Side-chain requirements for a minibinder against a Hydrocarboniphaga protein

A binder for this site had to cover a patch of leucine, methionine and phenylalanine side chains while accommodating the charged residues around it. The target was a putative polyhydroxyalkanoic acid system protein from Hydrocarboniphaga, or possibly one domain of it. All structures and outcomes here come from prediction, with no affinity measured.

Target sequence: MADIEVVRAHGRSVAEARQIVDGLIGKLAKEFDLKHAWDGDTLKFERSGLSGQMAITAQDVKISAKLGMLLKPMKGRIEKEILGMLDRKLA

Starting binder sequence: SEEEREREEDEEDLLRAYREMAESFRRIVKRNGDRKFTDEDIREFNDIARAIIKFLRFLRRERKQ

Folding the sequences together gives this model.
Amino acid sequence: MADIEVVRAHGRSVAEARQIVDGLIGKLAKEFDLKHAWDGDTLKFERSGLSGQMAITAQDVKISAKLGMLLKPMKGRIEKEILGMLDRKLA
Amino acid sequence: SEEEREREEDEEDLLRAYREMAESFRRIVKRNGDRKFTDEDIREFNDIARAIIKFLRFLRRERKQ
């Protein structure tokens, strides 16, 4: 069961949303030692203590993530920032 | 200025986050017999703590443009 589950509608095409996400994950990978890979329109990501995926459809983006024990206290902060970023970039 | 206050508040929140993680780390080690912190235990905590603080800063920056 995922620790974080976020769903947000977006106003973009799948291709545009994917391109925006790909730019963001490229920056994250550089700074956070985060492995990532696309499986169709689903971005999978992983590092020690944090893993998950972002699935892009024509209507929305769905993020699910699991947190290791040290990151569980951070769940609320992570969710808040993910939601804010999705609202900023994909609306 | 308002921007300076927001940055200070964000940094205060990151310090609270770090302290919460440190407390969580201490509880985990205590559960496993707390007489020794190994170098590996400390390295793992530092790696995760550094990563999540950078992650939160990155997301906050992206939200603000």
């Amino acid at each position: 069961m995922a620790d974080i589950e976020v769903v947000r509608a977006h106003g973009r095409s799948v291709a545009e949303a994917r391109q925006i996400v790909d730019g963001l994950i490229g920056k994250l990978a550089k700074e956070f030692d985060l492995k990532h890979a696309w499986d169709g329109d689903t971005l999978k990501f992983e590092r020690s203590g944090l893993s998950g995926q972002m699935a892009i459809t024509a209507q929305d983006v769905k993020i699910s993530a699991k947190l290791g024990m040290l990151l569980k206290p951070m769940k609320g902060r992570i969710e808040k920032e993910i939601l804010g970023m999705l609202d900023r970039k994909l609306a | 200025s308002e921007e300076e206050r927001e940055r200070e508040e964000d940094e205060e929140d990151l310090l609270r986050a770090y302290r919460e993680m440190a407390e969580s780390f201490r509880r985990i080690v205590k559960r496993n017999g707390d007489r020794k912190f190994t170098d590996e235990d400390i390295r793992e905590f530092n790696d995760i703590a550094r990563a999540i603080i950078k992650f939160l800063r990155f997301l906050r920056r992206e939200r603000k443009q």

The first helix of the 65-residue binder lay against target residues Met69, Leu70, Met74 and Arg77, while the second reached from Leu70 to Leu28, Phe32 and Glu81. Each variant was compared with the parent sequence, meaning the best design up to that point.

Mutating binder Met21 to Trp pushed predicted binding sharply downward. The methionine had rested against target Met74, whereas the variant could not be placed reliably on the target. A rigid indole was probably too bulky for the space.

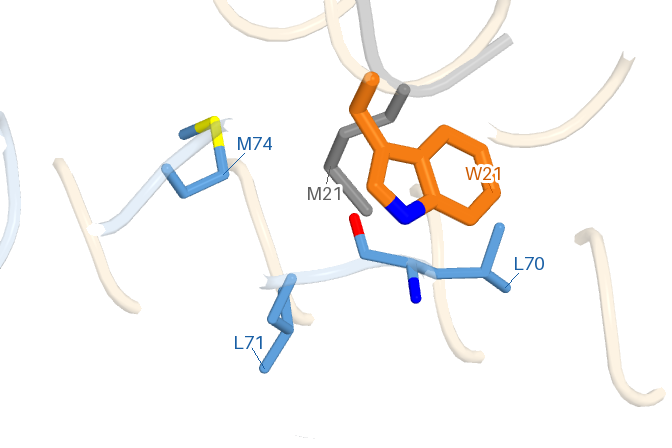
Met21 to Trp, overlaid on the parent pose near target Leu70, Leu71 and Met74, with the old side chain gray, the new one orange and target residues blue. These views use one predicted model apiece and draw its polar contacts as dashes; only those that persist from model to model count as bonds in the text.

The variant combining Ser24 to Asn and Ala51 to Phe was predicted to bind more avidly than the parent sequence. Both original residues had only grazed the target. Asn24 hydrogen-bonded to the backbone of target Met69 and met Pro73, while Phe51 settled among target Phe32, Arg47, Leu50 and Leu71. Either the polar anchor or the buried ring could explain the gain, and both entered the parent sequence.

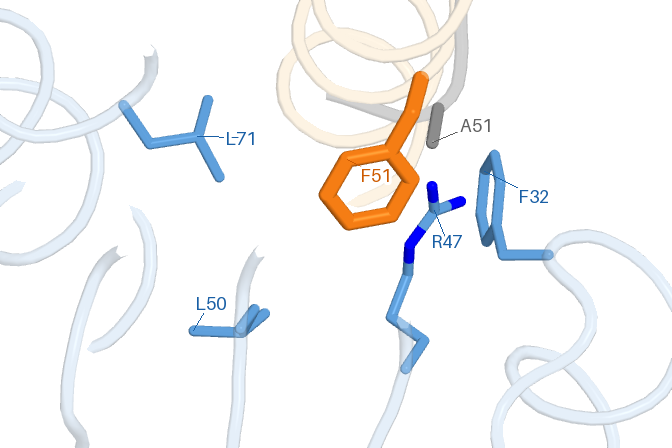
Ala51 to Phe among target Phe32, Arg47, Leu50 and Leu71.

Owing to Ala17 to Val and Glu20 to Ser, the modelled complex weakened greatly. Ala17 had touched target Met74 and Arg77, and Glu20 had formed a salt bridge with that arginine. In a shifted pose, valine kept no lasting contact and serine only brushed Met74. Crowding, lost charge or both may have been responsible.

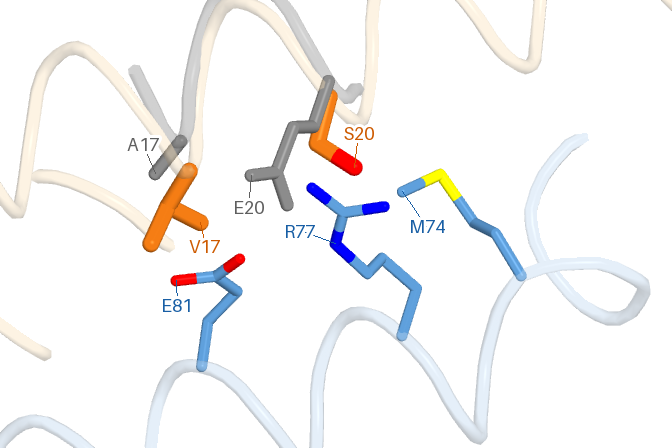
Ala17 to Val and Glu20 to Ser near target Met74, Arg77 and Glu81, with the parent overlaid on the new pose.

When Phe25 to Lys and Gln65 to Gly were introduced, the predicted complex was much weaker. Lysine hardly reached target Leu70, which the ring had covered, and glycine lost a backbone hydrogen bond with target Arg88. Binder Asn24 also lost its contacts. A charge is a poor partner for leucine, although the two mutations could not be separated.

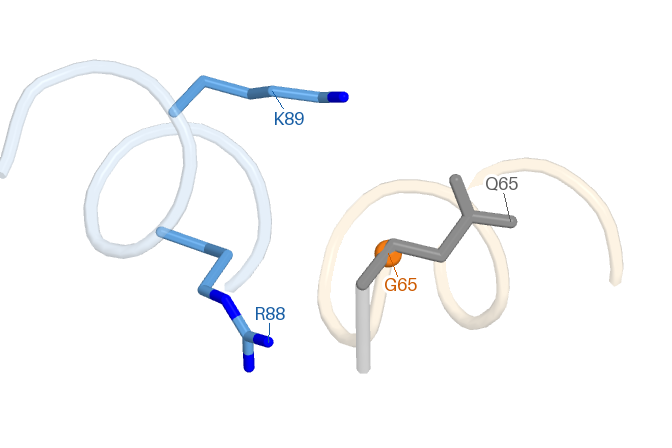
Gln65 to Gly beside target Arg88 and Lys89.

Glu20 to Tyr with Leu56 to Ile left a far weaker binder by prediction. Glu20 had paired with target Arg77, and Leu56 had lain against target Arg77, Ile78 and Glu81. No trustworthy pose emerged, so the roles of the missing charge and the β-branched side chain remained uncertain.

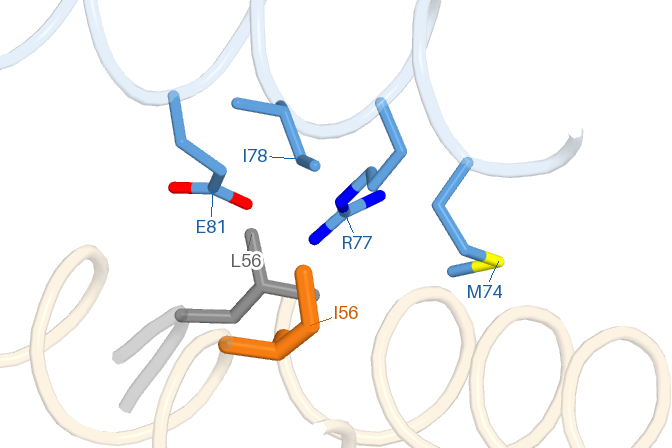
Leu56 to Ile near target Met74, Arg77, Ile78 and Glu81.

Relative to the parent sequence, Ile48 to Ala made the computed interaction stronger. Isoleucine had touched target Leu70 and Leu71, and alanine kept only Leu70, but binder Phe55 now reached target Leu50 and binder Glu62 reached target Met85. Although some other contacts lapsed, the smaller residue may have let the helix seat better. Ala48 was carried forward.

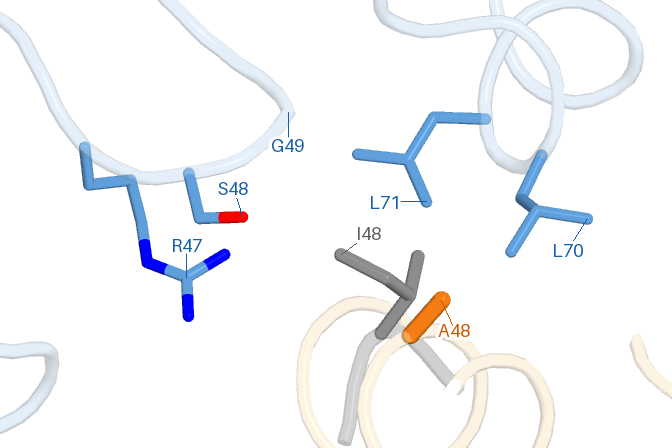
Ile48 to Ala near target Arg47, Leu70 and Leu71.

Glu20 to Phe together with Glu62 to Tyr drove predicted binding steeply downward. Phe20 found target Pro73 and Met74, and Tyr62 lay against target Met85 and Arg88, but the salt bridges from position 20 to target Arg77 and from position 62 to target Lys27 and Lys89 disappeared. The new aromatic contacts apparently did not compensate.

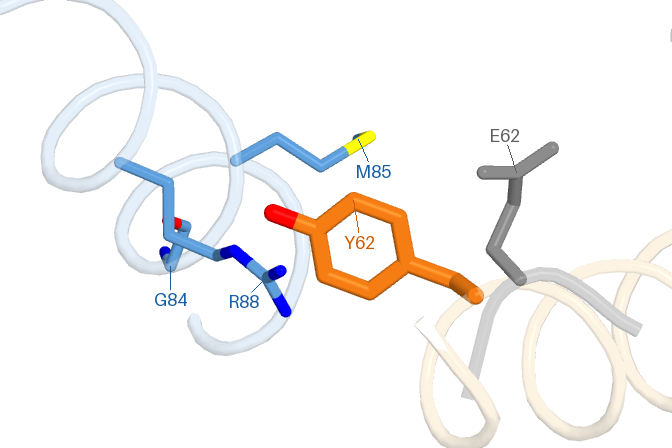
Glu62 to Tyr near target Gly84, Met85 and Arg88, with the parent overlaid on the new pose.

The variant with Phe51 to Glu and Arg61 to Tyr was expected to bind far less avidly. Glutamate only skimmed target Phe32 and Arg47 and gave up Leu50 and Leu71. Neither residue at position 61 engaged the target consistently, so suspicion fell on placing a carboxylate in a largely nonpolar pocket.

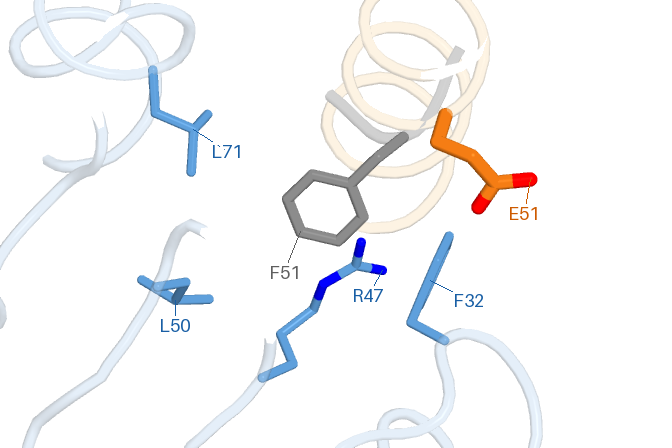
Phe51 to Glu beside target Phe32, Arg47, Leu50 and Leu71.

With Glu20 to Asp and Phe51 to Leu, the modelled complex weakened markedly. Aspartate preserved the salt bridge to target Arg77, yet binder Asp13, Ala17 and Asn24 each lost a contact. Leucine retained target Phe32 and Arg47 but missed Leu50 and Leu71. Both replacements kept their general chemistry, suggesting that reach mattered at one or both positions.

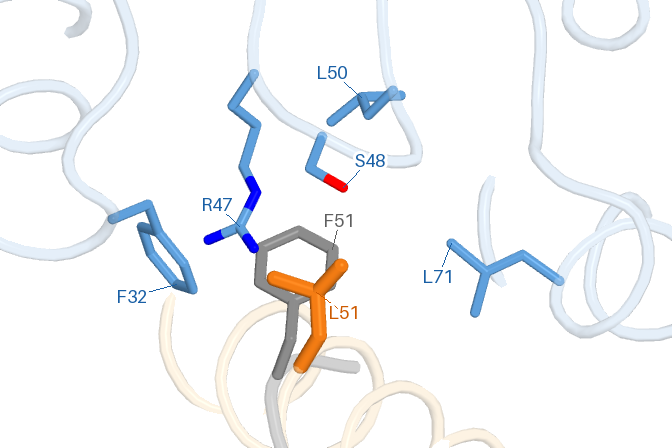
Phe51 to Leu beside target Phe32, Arg47, Leu50 and Leu71.

When Ala17 to Met was introduced, the predicted complex was weaker. Methionine touched target Met74 and Arg77 just as alanine had, but binder Asp13 lost its close fit against Arg77, and binder Asn24 its hydrogen bond. The extra bulk may have propped the first helix away, consistent with the earlier valine variant.

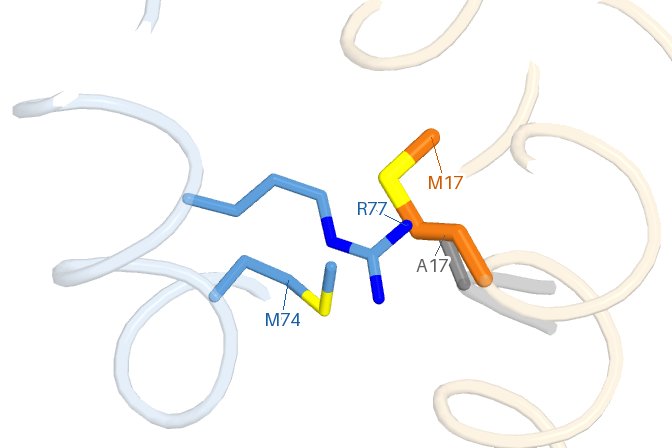
Ala17 to Met against target Met74 and Arg77.

Ala48 to Gly left a weaker binder in the model. Without the methyl group, contact with target Leu70 became marginal, and glycine also tends to destabilize helices. Alanine thus seemed to strike a balance between the bulk of isoleucine and no side chain at all.

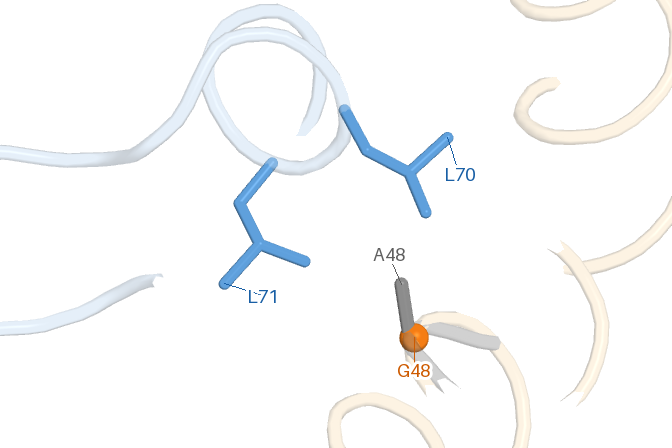
Ala48 to Gly near target Leu70 and Leu71.

Met21 to Ile and Phe51 to Ala made the computed interaction much weaker than that of the parent sequence. Isoleucine kept target Met74 and added Leu70, whereas alanine retained only Phe32 of the ring's four target partners. An emptied pocket was a plausible cause, though the isoleucine may have contributed.

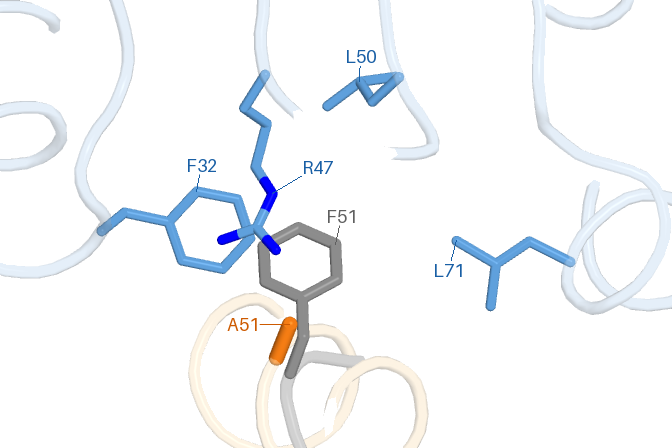
Phe51 to Ala beside target Phe32, Arg47, Leu50 and Leu71.

Phe55 to His with Phe58 to Ile sent predicted binding far downward. Both rings had covered target Leu28 and Phe32, with Phe55 extending to Leu50 and Phe58 to Lys27. The variant had no dependable pose, perhaps because a polar ring and a smaller aliphatic group covered this patch poorly.

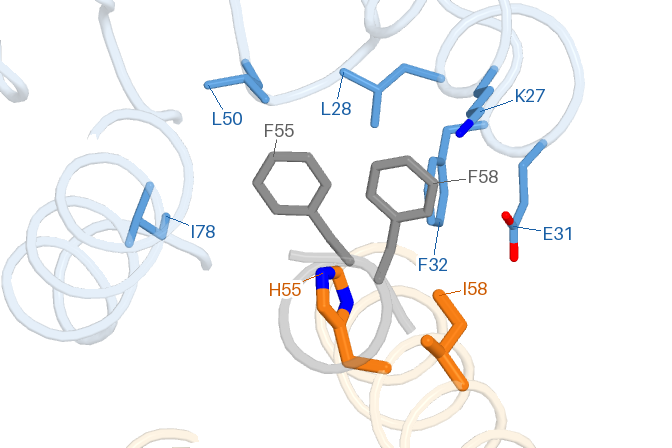
Phe55 to His and Phe58 to Ile, overlaid on the parent pose near target Lys27, Leu28, Phe32 and Leu50.

The Glu62 to His variant was expected to bind about as well as the parent sequence. Histidine kept contact with target Met85 but gave up Leu24 and the salt bridges to Lys27 and Lys89. These ion pairs perhaps contributed little, as is common near solvent. The parent was retained.

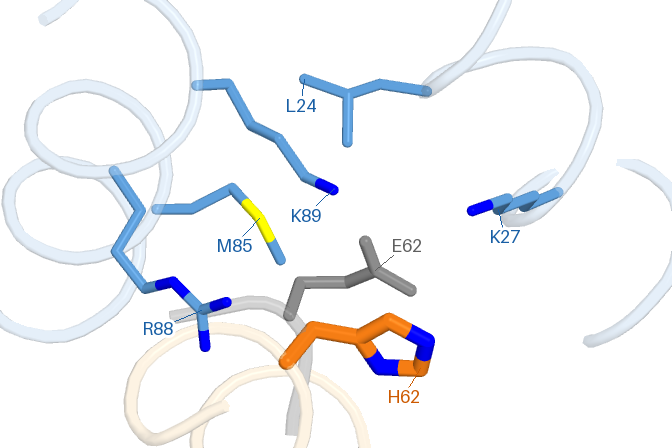
Glu62 to His near target Leu24, Lys27, Met85 and Lys89.

After Glu62 to Ser, the modelled complex stayed about as strong as before. Serine replaced the glutamate's contacts with a backbone hydrogen bond to target Arg88, and the mutation was not adopted. This tolerance suggested that the earlier double aromatic variant had suffered from Phe20 or from the bulk of Tyr62, more than from losing this charge.

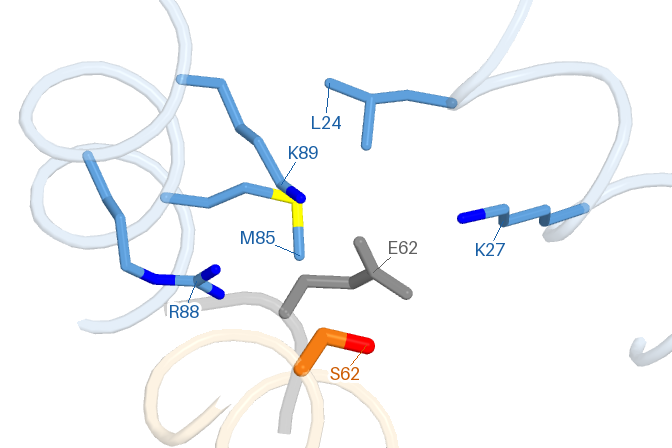
Glu62 to Ser near target Lys27, Met85, Arg88 and Lys89.

When Ile52 to Ala and Arg61 to Lys were introduced, the predicted complex was tighter. Isoleucine had touched target Leu71, Met74 and Ile78; alanine kept only Met74, while binder Phe55 gained Ile78. Position 61 remained without a stable contact, so relief of crowding at position 52 was the likelier explanation, although it was not isolated. Both mutations were kept.

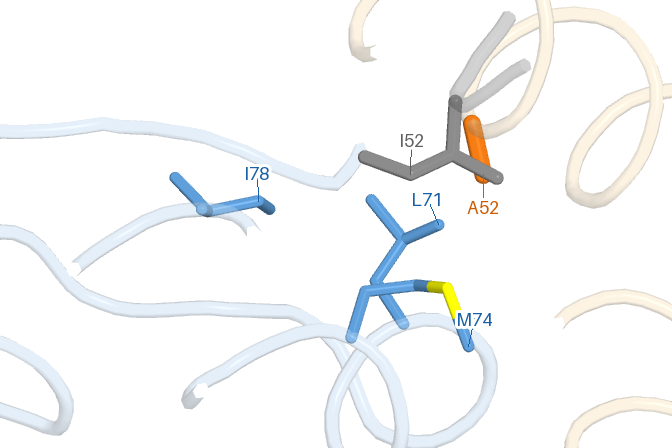
Ile52 to Ala beside target Leu71, Met74 and Ile78.

This last variant was the best overall, with a confidently modelled interface and much stronger predicted binding than the starting design. It carried Asn24, Ala48, Phe51, Ala52 and Lys61.

Final binder sequence: SEEEREREEDEEDLLRAYREMAENFRRIVKRNGDRKFTDEDIREFNDAARFAIKFLRFLRKERKQ

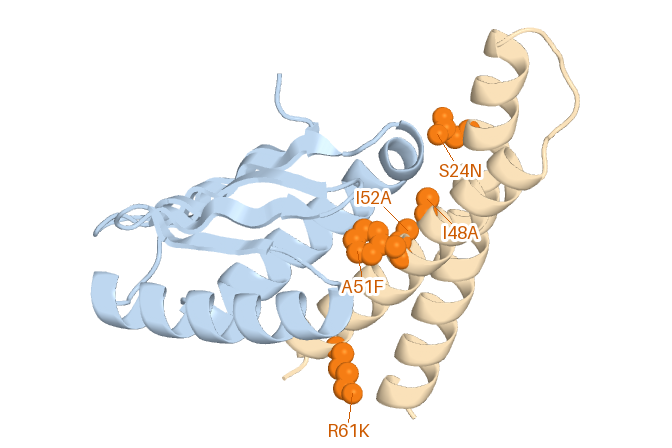
The final complex, with the target pale blue, the binder pale orange and side chains that differ from the start as orange spheres.

The predictions favored aromatic residues at binder positions 51, 55 and 58 over the patch around target Leu28, Phe32 and Leu50, and alanine at 17, 48 and 52, facing target Leu70 or Met74. On the first helix, they favored retaining Met21 against target Met74, Phe25 against target Leu70, Asn24 at the backbone of target Met69, and Glu20 paired with target Arg77. Many of these preferences rested on paired mutations and remained tentative. Binder position 62 accepted glutamate, histidine or serine. The features to avoid were added bulk at 17 and 21, isoleucine or glycine at 48 and, less certainly, a charge at 25 or 51 and smaller or polar replacements for the interface phenylalanines.